# A nanobody against the C-type lectin domain of a Xenopus laevis CLEC3A homolog

The target is the C-type lectin domain of the C-type lectin domain family 3 member A homolog from *Xenopus laevis*.

Target sequence: IHKKCYLSFEETKHFHEANEDCIAKGGTLAIPRDSEENNALRDYGKKSLHGSGEFWLGINDMVNEGKFVDVNGVAITYFNWERIPKGGKRKNCALLNQASQGKWVDEVCRSLKKYICE

Starting nanobody: EVQLVESGGGLVQAGDSLRLSCTASGRTLNNHLVAWFRQAPGKEREFVSVILVGNDATDYADSVRGRFSISADSAKNTVYLQMNSLKPEDTAVYYCAVDTTYLVSGYTDPSKYDHWGQGTQVTVSS

Computed backbone of the complex, before any changes:
Amino acid sequence: IHKKCYLSFEETKHFHEANEDCIAKGGTLAIPRDSEENNALRDYGKKSLHGSGEFWLGINDMVNEGKFVDVNGVAITYFNWERIPKGGKRKNCALLNQASQGKWVDEVCRSLKKYICE
Amino acid sequence: EVQLVESGGGLVQAGDSLRLSCTASGRTLNNHLVAWFRQAPGKEREFVSVILVGNDATDYADSVRGRFSISADSAKNTVYLQMNSLKPEDTAVYYCAVDTTYLVSGYTDPSKYDHWGQGTQVTVSS
């Protein structure tokens, strides 16, 4: 209870808008840094967002295709992809997918998805 | 510095199975792409399979899909390629390669990988 605090939102937003909302609330889109954090985020999202939906992670490769960074532009070194992103598909933002038990999928950043702030 | 050592190659008959191992030293494979490529005489290196170690997402070349299986043991810093239903056209030197840049796209291109093993020979007789 002393590592991360999460706040979930049922309203769907584009990736950028979701992250801006989190920033306005003093945080960022959630960024799992290891498997323990990923599982905690998955479990929180399942309970708080009531089901098996997808929600934004604070992870993207919009600047350099294939080089995934967090929302502060820092390269990430933990991955939990459902499938290895191929690149070249304009799916530059990451979702946590409850249907795959918390694996990540890439998605078009302008898609409307629920989100969790940390 | 990362070093990769392949093992498990040999001479087998068509229909047989082999398991190749790729053990790394100097760097953990965890959270890196590790791929198997193969090269037959006079041919270019051909993508076989890839795994994102720790995450264990995988992909395969169409020519081996359903017959080969890639896996990893992060604790042993080792990636395996289980090759079932081997055919004479699988005859090649098999190389493992790692990308240490955390770049996940382009994994079927040999030029993406910055460290390579020395290879292990697999020969499949009819």

Both chains are numbered sequentially from the first residue shown, so the nanobody positions do not follow a standard antibody scheme. The structures and every outcome below come from computational prediction; none of it has been measured.

## The site

The nanobody sits on a mostly loop-built surface of the target. One part, Gly66 to Phe68, lies beside the acidic Glu65. Another runs from Ile76 to Gly88 and mixes greasy or aromatic side chains (Phe79, Trp81, Ile84, Pro85) with basic ones (Arg83, Lys86).

In the starting model, CDR1 contributes Asn31, whose side chain hydrogen-bonds to the backbone of target Thr77, and Leu33, which rests against Ile84. From CDR2, Leu52 meets Phe79 and Ile84, Asn55 contacts Asn80 and Trp81, Ala57 touches Arg83 and Ile84, and Asp59 forms a salt bridge with Lys86. In CDR3, Tyr102, Leu103, Val104 and Tyr107 make contact, and the backbone of Val104 pairs with that of Gly66.

Each round below was built on the current lead, meaning the best-ranked design up to that point.

## Round 1: Leu33→Tyr, Asn55→Tyr, Ala57→Leu

These three mutations enlarged side chains in CDR1 and CDR2. Leu33 had been lying against Ile84, and Ala57 against Arg83 and Ile84. Asn55 touched Asn80 and Trp81, and its side chain hydrogen-bonded to the backbone of Trp81.

The triple mutant ranked much worse, so the starting design remained the current lead. The model could not place the variant reliably, leaving no new contacts to read. Added bulk at a close-fitting surface is a plausible cause, but the round cannot say which mutation did the harm.

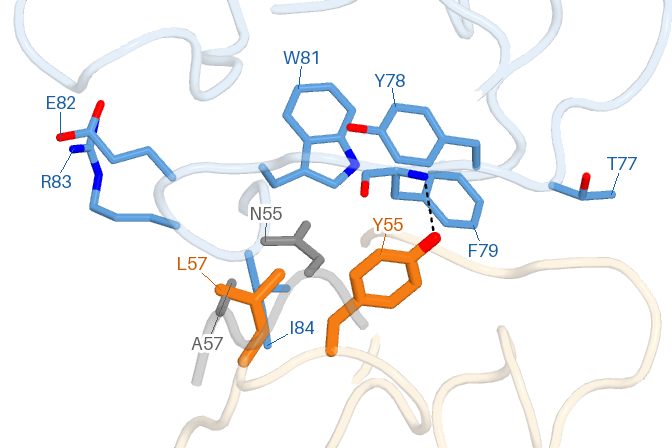
Asn55→Tyr and Ala57→Leu beside target residues including Trp81, Arg83 and Ile84; old side chains are gray, new ones orange and target residues blue. Dashes in these pictures mark polar contacts in a single prediction; a bond that most other predictions lack is treated as absent in the text.

## Round 2: Asn31→Val, Leu103→Phe, Gly106→Tyr

Asn31 supplied the hydrogen bond to the Thr77 backbone. Leu103, in CDR3, lay against Gly66 and Lys67, while Gly106 had no steady contact with the target.

Predicted binding was improved, and the triple mutant became the current lead. Tyr106 now reached Glu65, Gly87 and Gly88, with side-chain hydrogen bonds to Glu65 and to the backbone of Gly88, and its own backbone paired with that of Lys86. Phe103 covered Glu65 and Gly66. Val31 made only marginal contact with Thr77 and Phe79, and the hydrogen bond there was gone. The new contacts from Tyr106 probably helped, though the three mutations were not separated here.

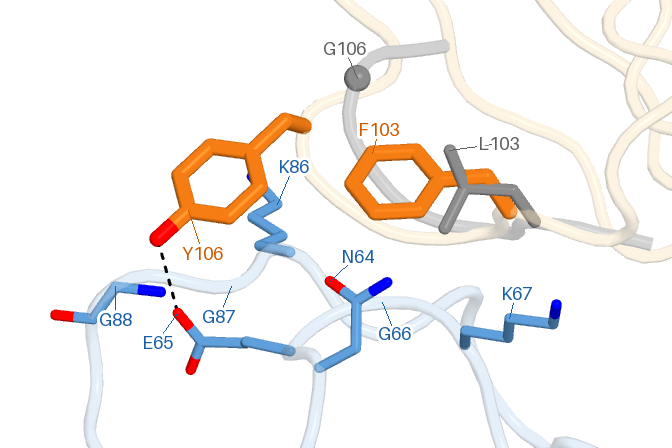
Leu103→Phe and Gly106→Tyr near target residues Glu65, Gly66, Lys86, Gly87 and Gly88.

## Round 3: Thr58→Phe, Thr101→Trp, Val104→Gln

Thr58 and Thr101 only grazed the target, at Ile84 and Lys67 respectively. Val104 was more engaged: it sat among Phe68, Phe79 and Pro85, with its backbone paired to Gly66.

The combination was predicted to bind worse and was dropped. The two large aromatics gained nothing, still just skimming Ile84 and Lys67. Gln104 kept the backbone pairing and added a hydrogen bond to Trp81, but lost its contact with Pro85. A polar side chain in a largely greasy pocket may be part of the cost.

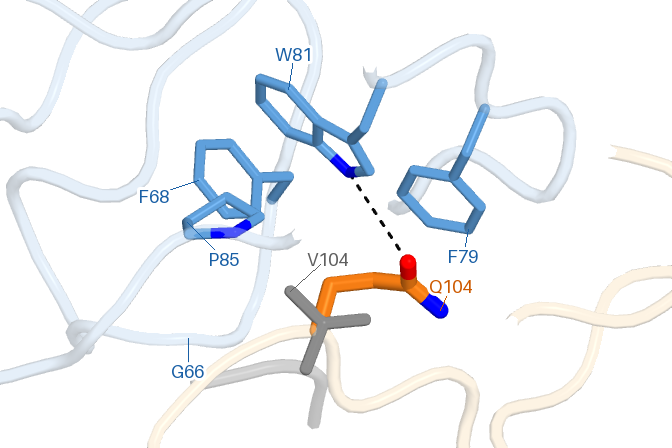
Val104→Gln among target residues Gly66, Phe68, Phe79, Trp81 and Pro85.

## Round 4: Ala57→Asp

This single mutation put a negative charge in CDR2, where the small Ala57 rested against Ile84.

It was predicted to destabilize the complex severely, and the current lead stood. No dependable placement emerged, so the contacts themselves offer no explanation. One likely reason is that Asp is both larger than Ala and charged, a poor match for greasy Ile84.

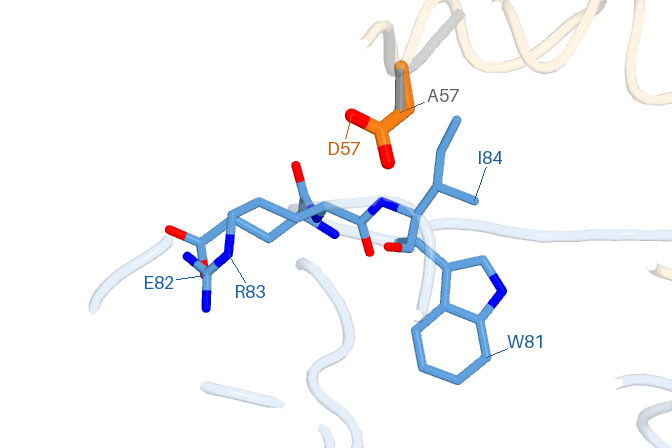
Ala57→Asp, laid onto the earlier design's pose, near target residues Trp81, Glu82, Arg83 and Ile84.

## Round 5: Leu52→Phe, Phe103→Trp, Ser105→Ile

Leu52 contacted Phe79 and Ile84, and Phe103 covered Glu65 and Gly66. The side chain of Ser105 hydrogen-bonded to the backbone of Pro85.

Predicted binding was sharply reduced, and the current lead was kept. The interface was not modelled with any confidence. Ile cannot make a side-chain hydrogen bond as Ser does, which may have contributed, but the two enlarged aromatic positions are equally open to suspicion.

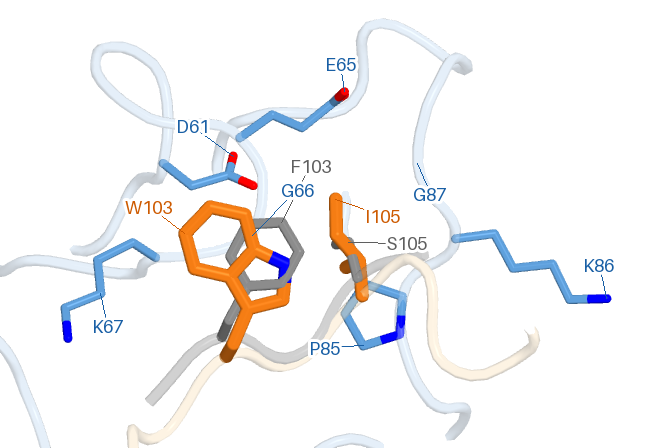
Phe103→Trp and Ser105→Ile near target residues Glu65, Gly66, Pro85 and Lys86.

## Round 6: Leu52→Asp, Thr58→Val, Phe103→Asn

Leu52 and Phe103 held the contacts just described, and Thr58 grazed Ile84.

This set also ranked far worse and was not carried forward. Again the predicted pose was unreliable. Replacing Leu52 with a charged residue opposite Phe79 and Ile84 is the most obvious mismatch, although the loss of Phe103 could matter too.

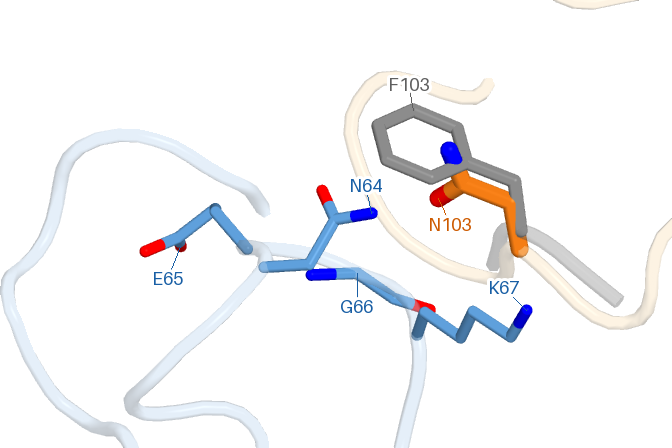
Phe103→Asn near target residues Asn64, Glu65, Gly66 and Lys67.

## Round 7: Asn55→Asp, Val104→Leu, Ser105→Gly

Asn55 touched Phe79, Asn80 and Trp81, and its side chain hydrogen-bonded to the backbone of Asn80 and Trp81. Val104 filled its pocket by Phe68, Phe79 and Pro85, and Ser105 bonded to the Pro85 backbone.

The trio ranked worse, leaving the lead in place. Asp55 kept every contact Asn55 had made. Leu104 shifted from Phe79 toward Trp81, and Gly105 could offer only a backbone pairing with Pro85. Nearby, Ala57 lost Ile84, while Phe103 and Tyr106 lost packing against Glu65. Small losses across the interface may add up here, with no single culprit identified.

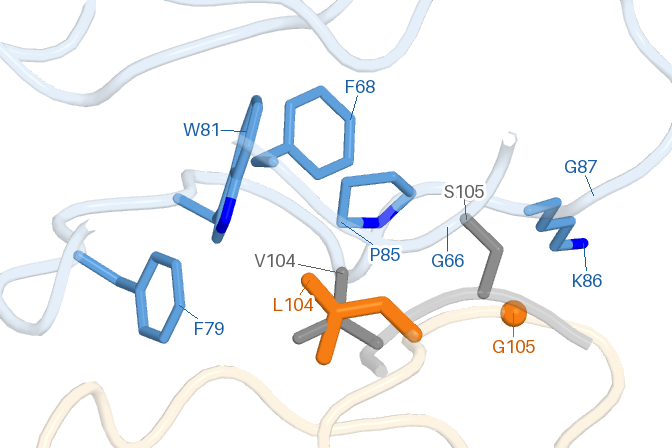
Val104→Leu and Ser105→Gly near target residues Gly66, Phe68, Trp81 and Pro85.

## Round 8: Val104→Ile

Here position 104 was changed alone, from Val to a slightly larger greasy side chain.

Predicted binding was essentially unchanged, and Val104 stayed in the current lead. Ile104 preserved the Gly66 backbone pairing and the contacts with Phe68, Phe79 and Pro85, and also reached Trp81. The pocket seems to accept either branched, greasy residue.

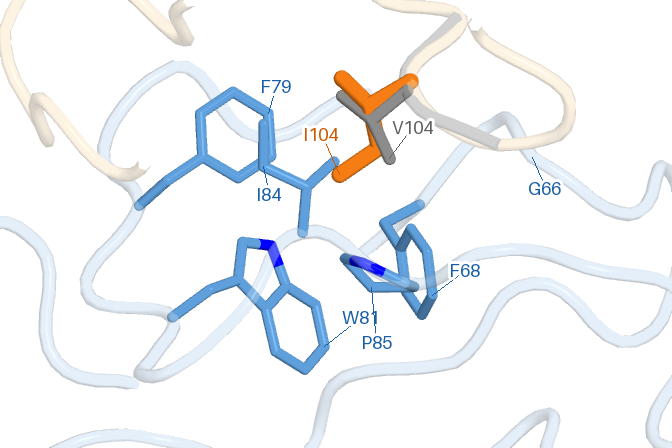
Val104→Ile among target residues Gly66, Phe68, Phe79, Trp81 and Pro85.

## Round 9: Val50→Ile, Ala57→Leu, Tyr106→Ile

Val50 grazed Ile84, Ala57 rested against it, and Tyr106 held its network around Glu65, Lys86, Gly87 and Gly88.

The triple mutant was predicted to bind far worse and was discarded. Leu57 spread over Trp81, Glu82, Arg83 and Ile84, yet Leu33 and Leu52 both lost Ile84. Ile106 merely brushed Gly87. Ile cannot replace the hydrogen bonds of the Tyr side chain, a likely part of the loss.

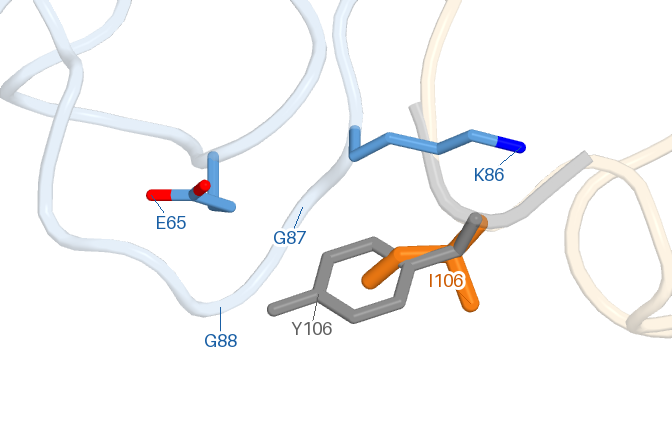
Tyr106→Ile near target residues Glu65, Lys86, Gly87 and Gly88.

## Round 10: His32→Phe

His32, in CDR1, had no steady contact with the target.

The ranking hardly moved, and His32 was retained. Phe32 found no partner on the target either, which fits the neutral result; the only recorded change was that Phe103 lost Glu65.

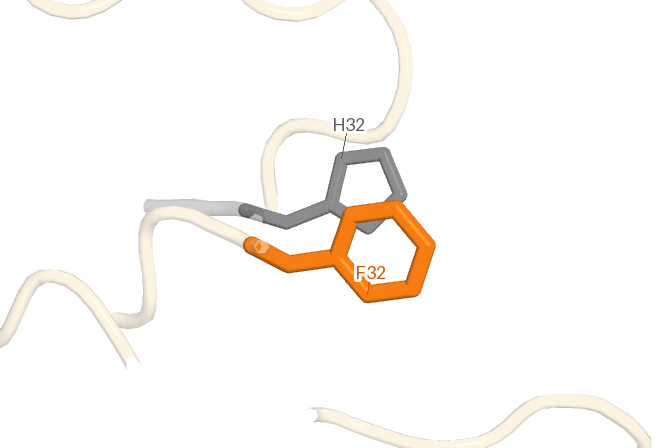
His32→Phe, with no target residue close enough to be drawn.

## Round 11: Val31→Asn

This mutation restored the original residue at position 31, where Val made slight contact with Thr77 and Phe79.

Predicted binding was improved, making this the new current lead. The Asn31 side chain regained its hydrogen bond to the Thr77 backbone, and Tyr102 again touched Phe79. Elsewhere, Asn55 lost its bond to the Asn80 backbone and Phe103 its contact with Glu65. The recovered polar contact at Thr77 probably outweighed those losses.

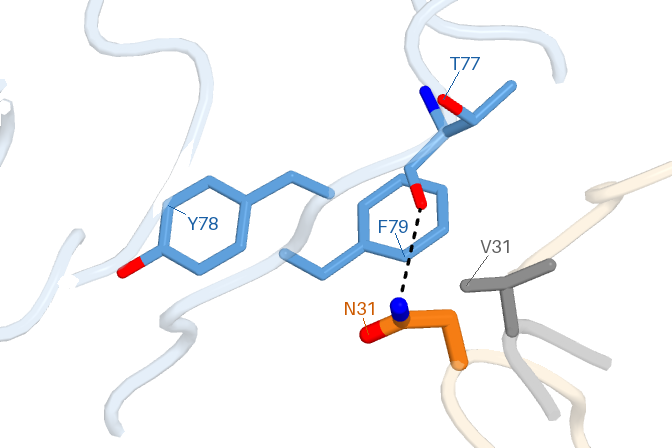
Val31→Asn near target residues Thr77, Tyr78 and Phe79.

## Round 12: Val104→Ile

The same swap was repeated, now with Asn31 in the background. Val104 still lay against Phe68, Phe79 and Pro85.

It again made no real difference to the ranking, and Val104 was kept. Ile104 reproduced the contacts of Val104 exactly, consistent with two similar greasy side chains.

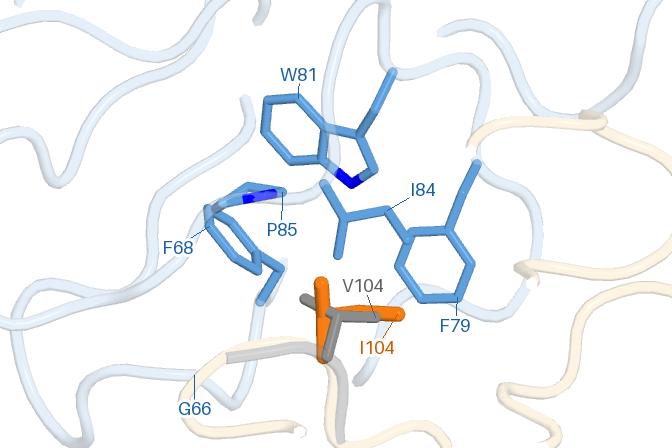
Val104→Ile, with Asn31 in the background, near target residues Gly66, Phe68, Phe79 and Pro85.

## Round 13: Tyr106→Gly

This mutation removed the Tyr106 side chain, which contacted Glu65 and Gly87 and hydrogen-bonded to Glu65 and the Gly88 backbone.

The variant ranked worse, and Tyr106 remained. Gly106 scarcely met Lys86, and even the backbone pairing there was lost. Because nothing else was mutated, this round directly supports a predicted contribution from Tyr106.

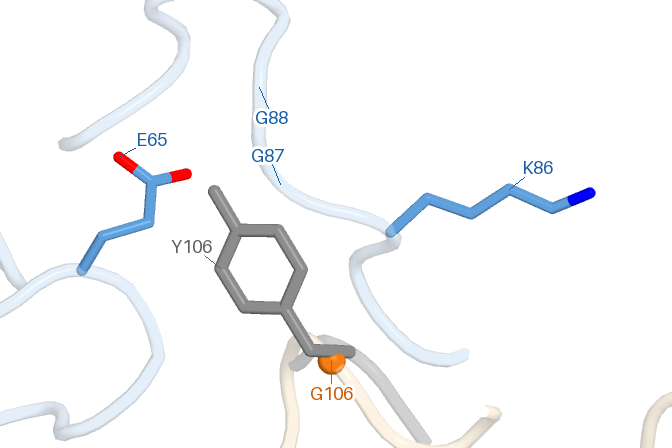
Tyr106→Gly near target residues Glu65, Lys86, Gly87 and Gly88.

## Round 14: Asn31→Tyr, Asp99→Asn, Val104→Ile

Asn31 held the Thr77 backbone bond, Asp99 had no steady target contact, and Val104 occupied its usual pocket.

The combination was predicted to stabilize the complex further, and it became the current lead. Tyr31 gave up the hydrogen bond but spread over Thr77, Tyr78 and Phe79. Asn99 still met nothing on the target, and Ile104 added Trp81. Broader aromatic contact from Tyr31 is a reasonable explanation, since Val104→Ile had been neutral alone; Asp99→Asn was never tested separately.

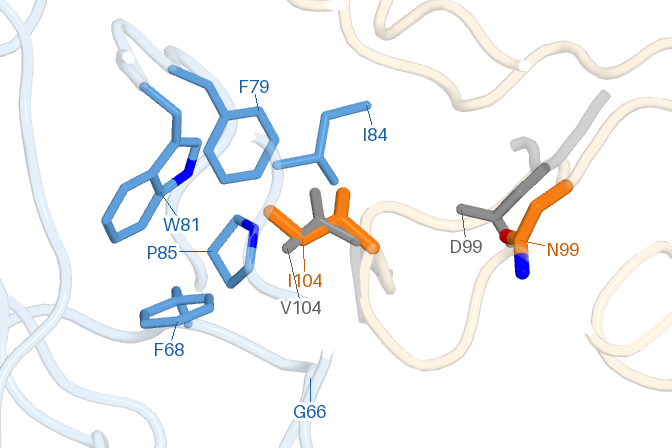
Asp99→Asn and Val104→Ile, with target residues Gly66, Phe68, Phe79, Trp81 and Pro85.

## Round 15: Ser105→Asp

Ser105 was still hydrogen-bonded through its side chain to the Pro85 backbone.

Its replacement ranked far worse, and the lead was unchanged. Asp105 bonded instead to the Gly87 backbone and touched Gly66, but lay close to the like-charged Asp61 and Glu65. Tyr106 also lost its contacts with Glu65. Repulsion between negative charges is the likely problem.

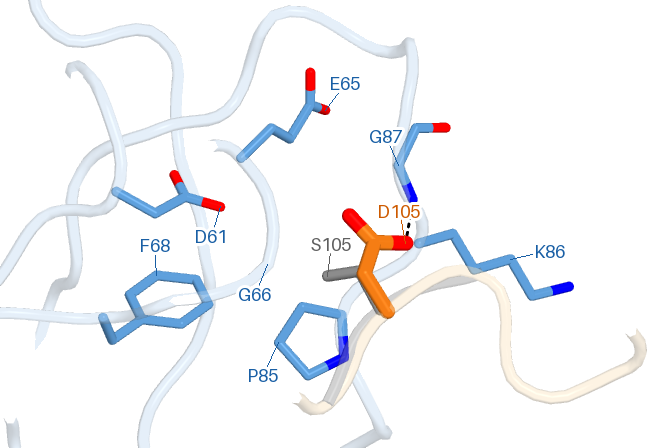
Ser105→Asp near target residues Asp61, Glu65, Pro85 and Gly87.

## Round 16: Leu33→Tyr, Tyr102→Leu, Tyr106→Glu

Leu33 contacted Ile84, Tyr102 lay against Thr77 and Phe79, and Tyr106 kept its bonds around Glu65 and Gly88.

Predicted binding fell drastically, and the lead from round 14 stood. No trustworthy pose was available to explain why. Glu106 would put a negative charge where Tyr106 had met Glu65, a plausible liability, but the other two mutations may share the blame.

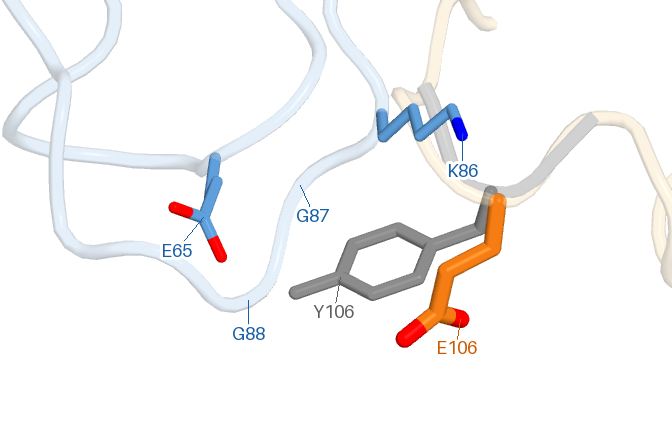
Tyr106→Glu, laid onto the earlier design's pose, near target residues Glu65, Lys86, Gly87 and Gly88.

## The final design

The best design was the one from round 14. It carries Asn31→Tyr, Asp99→Asn, Leu103→Phe, Val104→Ile and Gly106→Tyr relative to the start, and is predicted to bind far better than the starting nanobody.

Final sequence: EVQLVESGGGLVQAGDSLRLSCTASGRTLNYHLVAWFRQAPGKEREFVSVILVGNDATDYADSVRGRFSISADSAKNTVYLQMNSLKPEDTAVYYCAVNTTYFISYYTDPSKYDHWGQGTQVTVSS

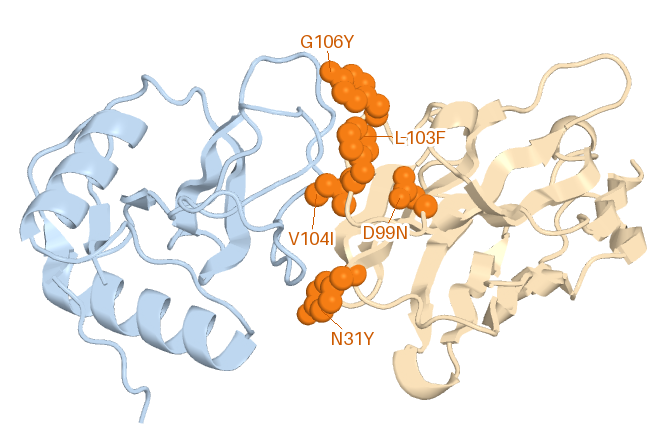
The whole final complex, with the target in pale blue, the nanobody in pale orange and the side chains that differ from the start as orange spheres.

## What this target wants from a binder

The predictions favor an aromatic residue at position 106 that can also hydrogen-bond. Tyr there joins Glu65 to the Lys86–Gly88 loop; Gly was worse alone, and Ile and Glu appeared only in losing combinations. At position 31, Asn beat Val in a direct comparison, and Tyr, reaching Thr77, Tyr78 and Phe79, looks better still, though it arrived with two other mutations.

Position 104 calls for a medium-sized, greasy side chain among Phe68, Phe79 and Pro85. Val and Ile are interchangeable by these predictions, while Gln and Leu featured only in weaker combinations. Position 105 favors a small, uncharged residue such as Ser, which bonds to the Pro85 backbone; Asp is best avoided so near Asp61 and Glu65.

Against Ile84, the predictions favor keeping Ala57 small and uncharged. Leu33 and Leu52 also suit this greasy patch, and every set that altered either one ranked far worse, although neither was tested alone. Phe103 is a sensible choice beside Glu65 and Gly66, with the same caveat. Overall, the modelled site rewards aromatic reach at the edges and a close, greasy fit in the middle, and it penalizes negative charge near its acidic residues.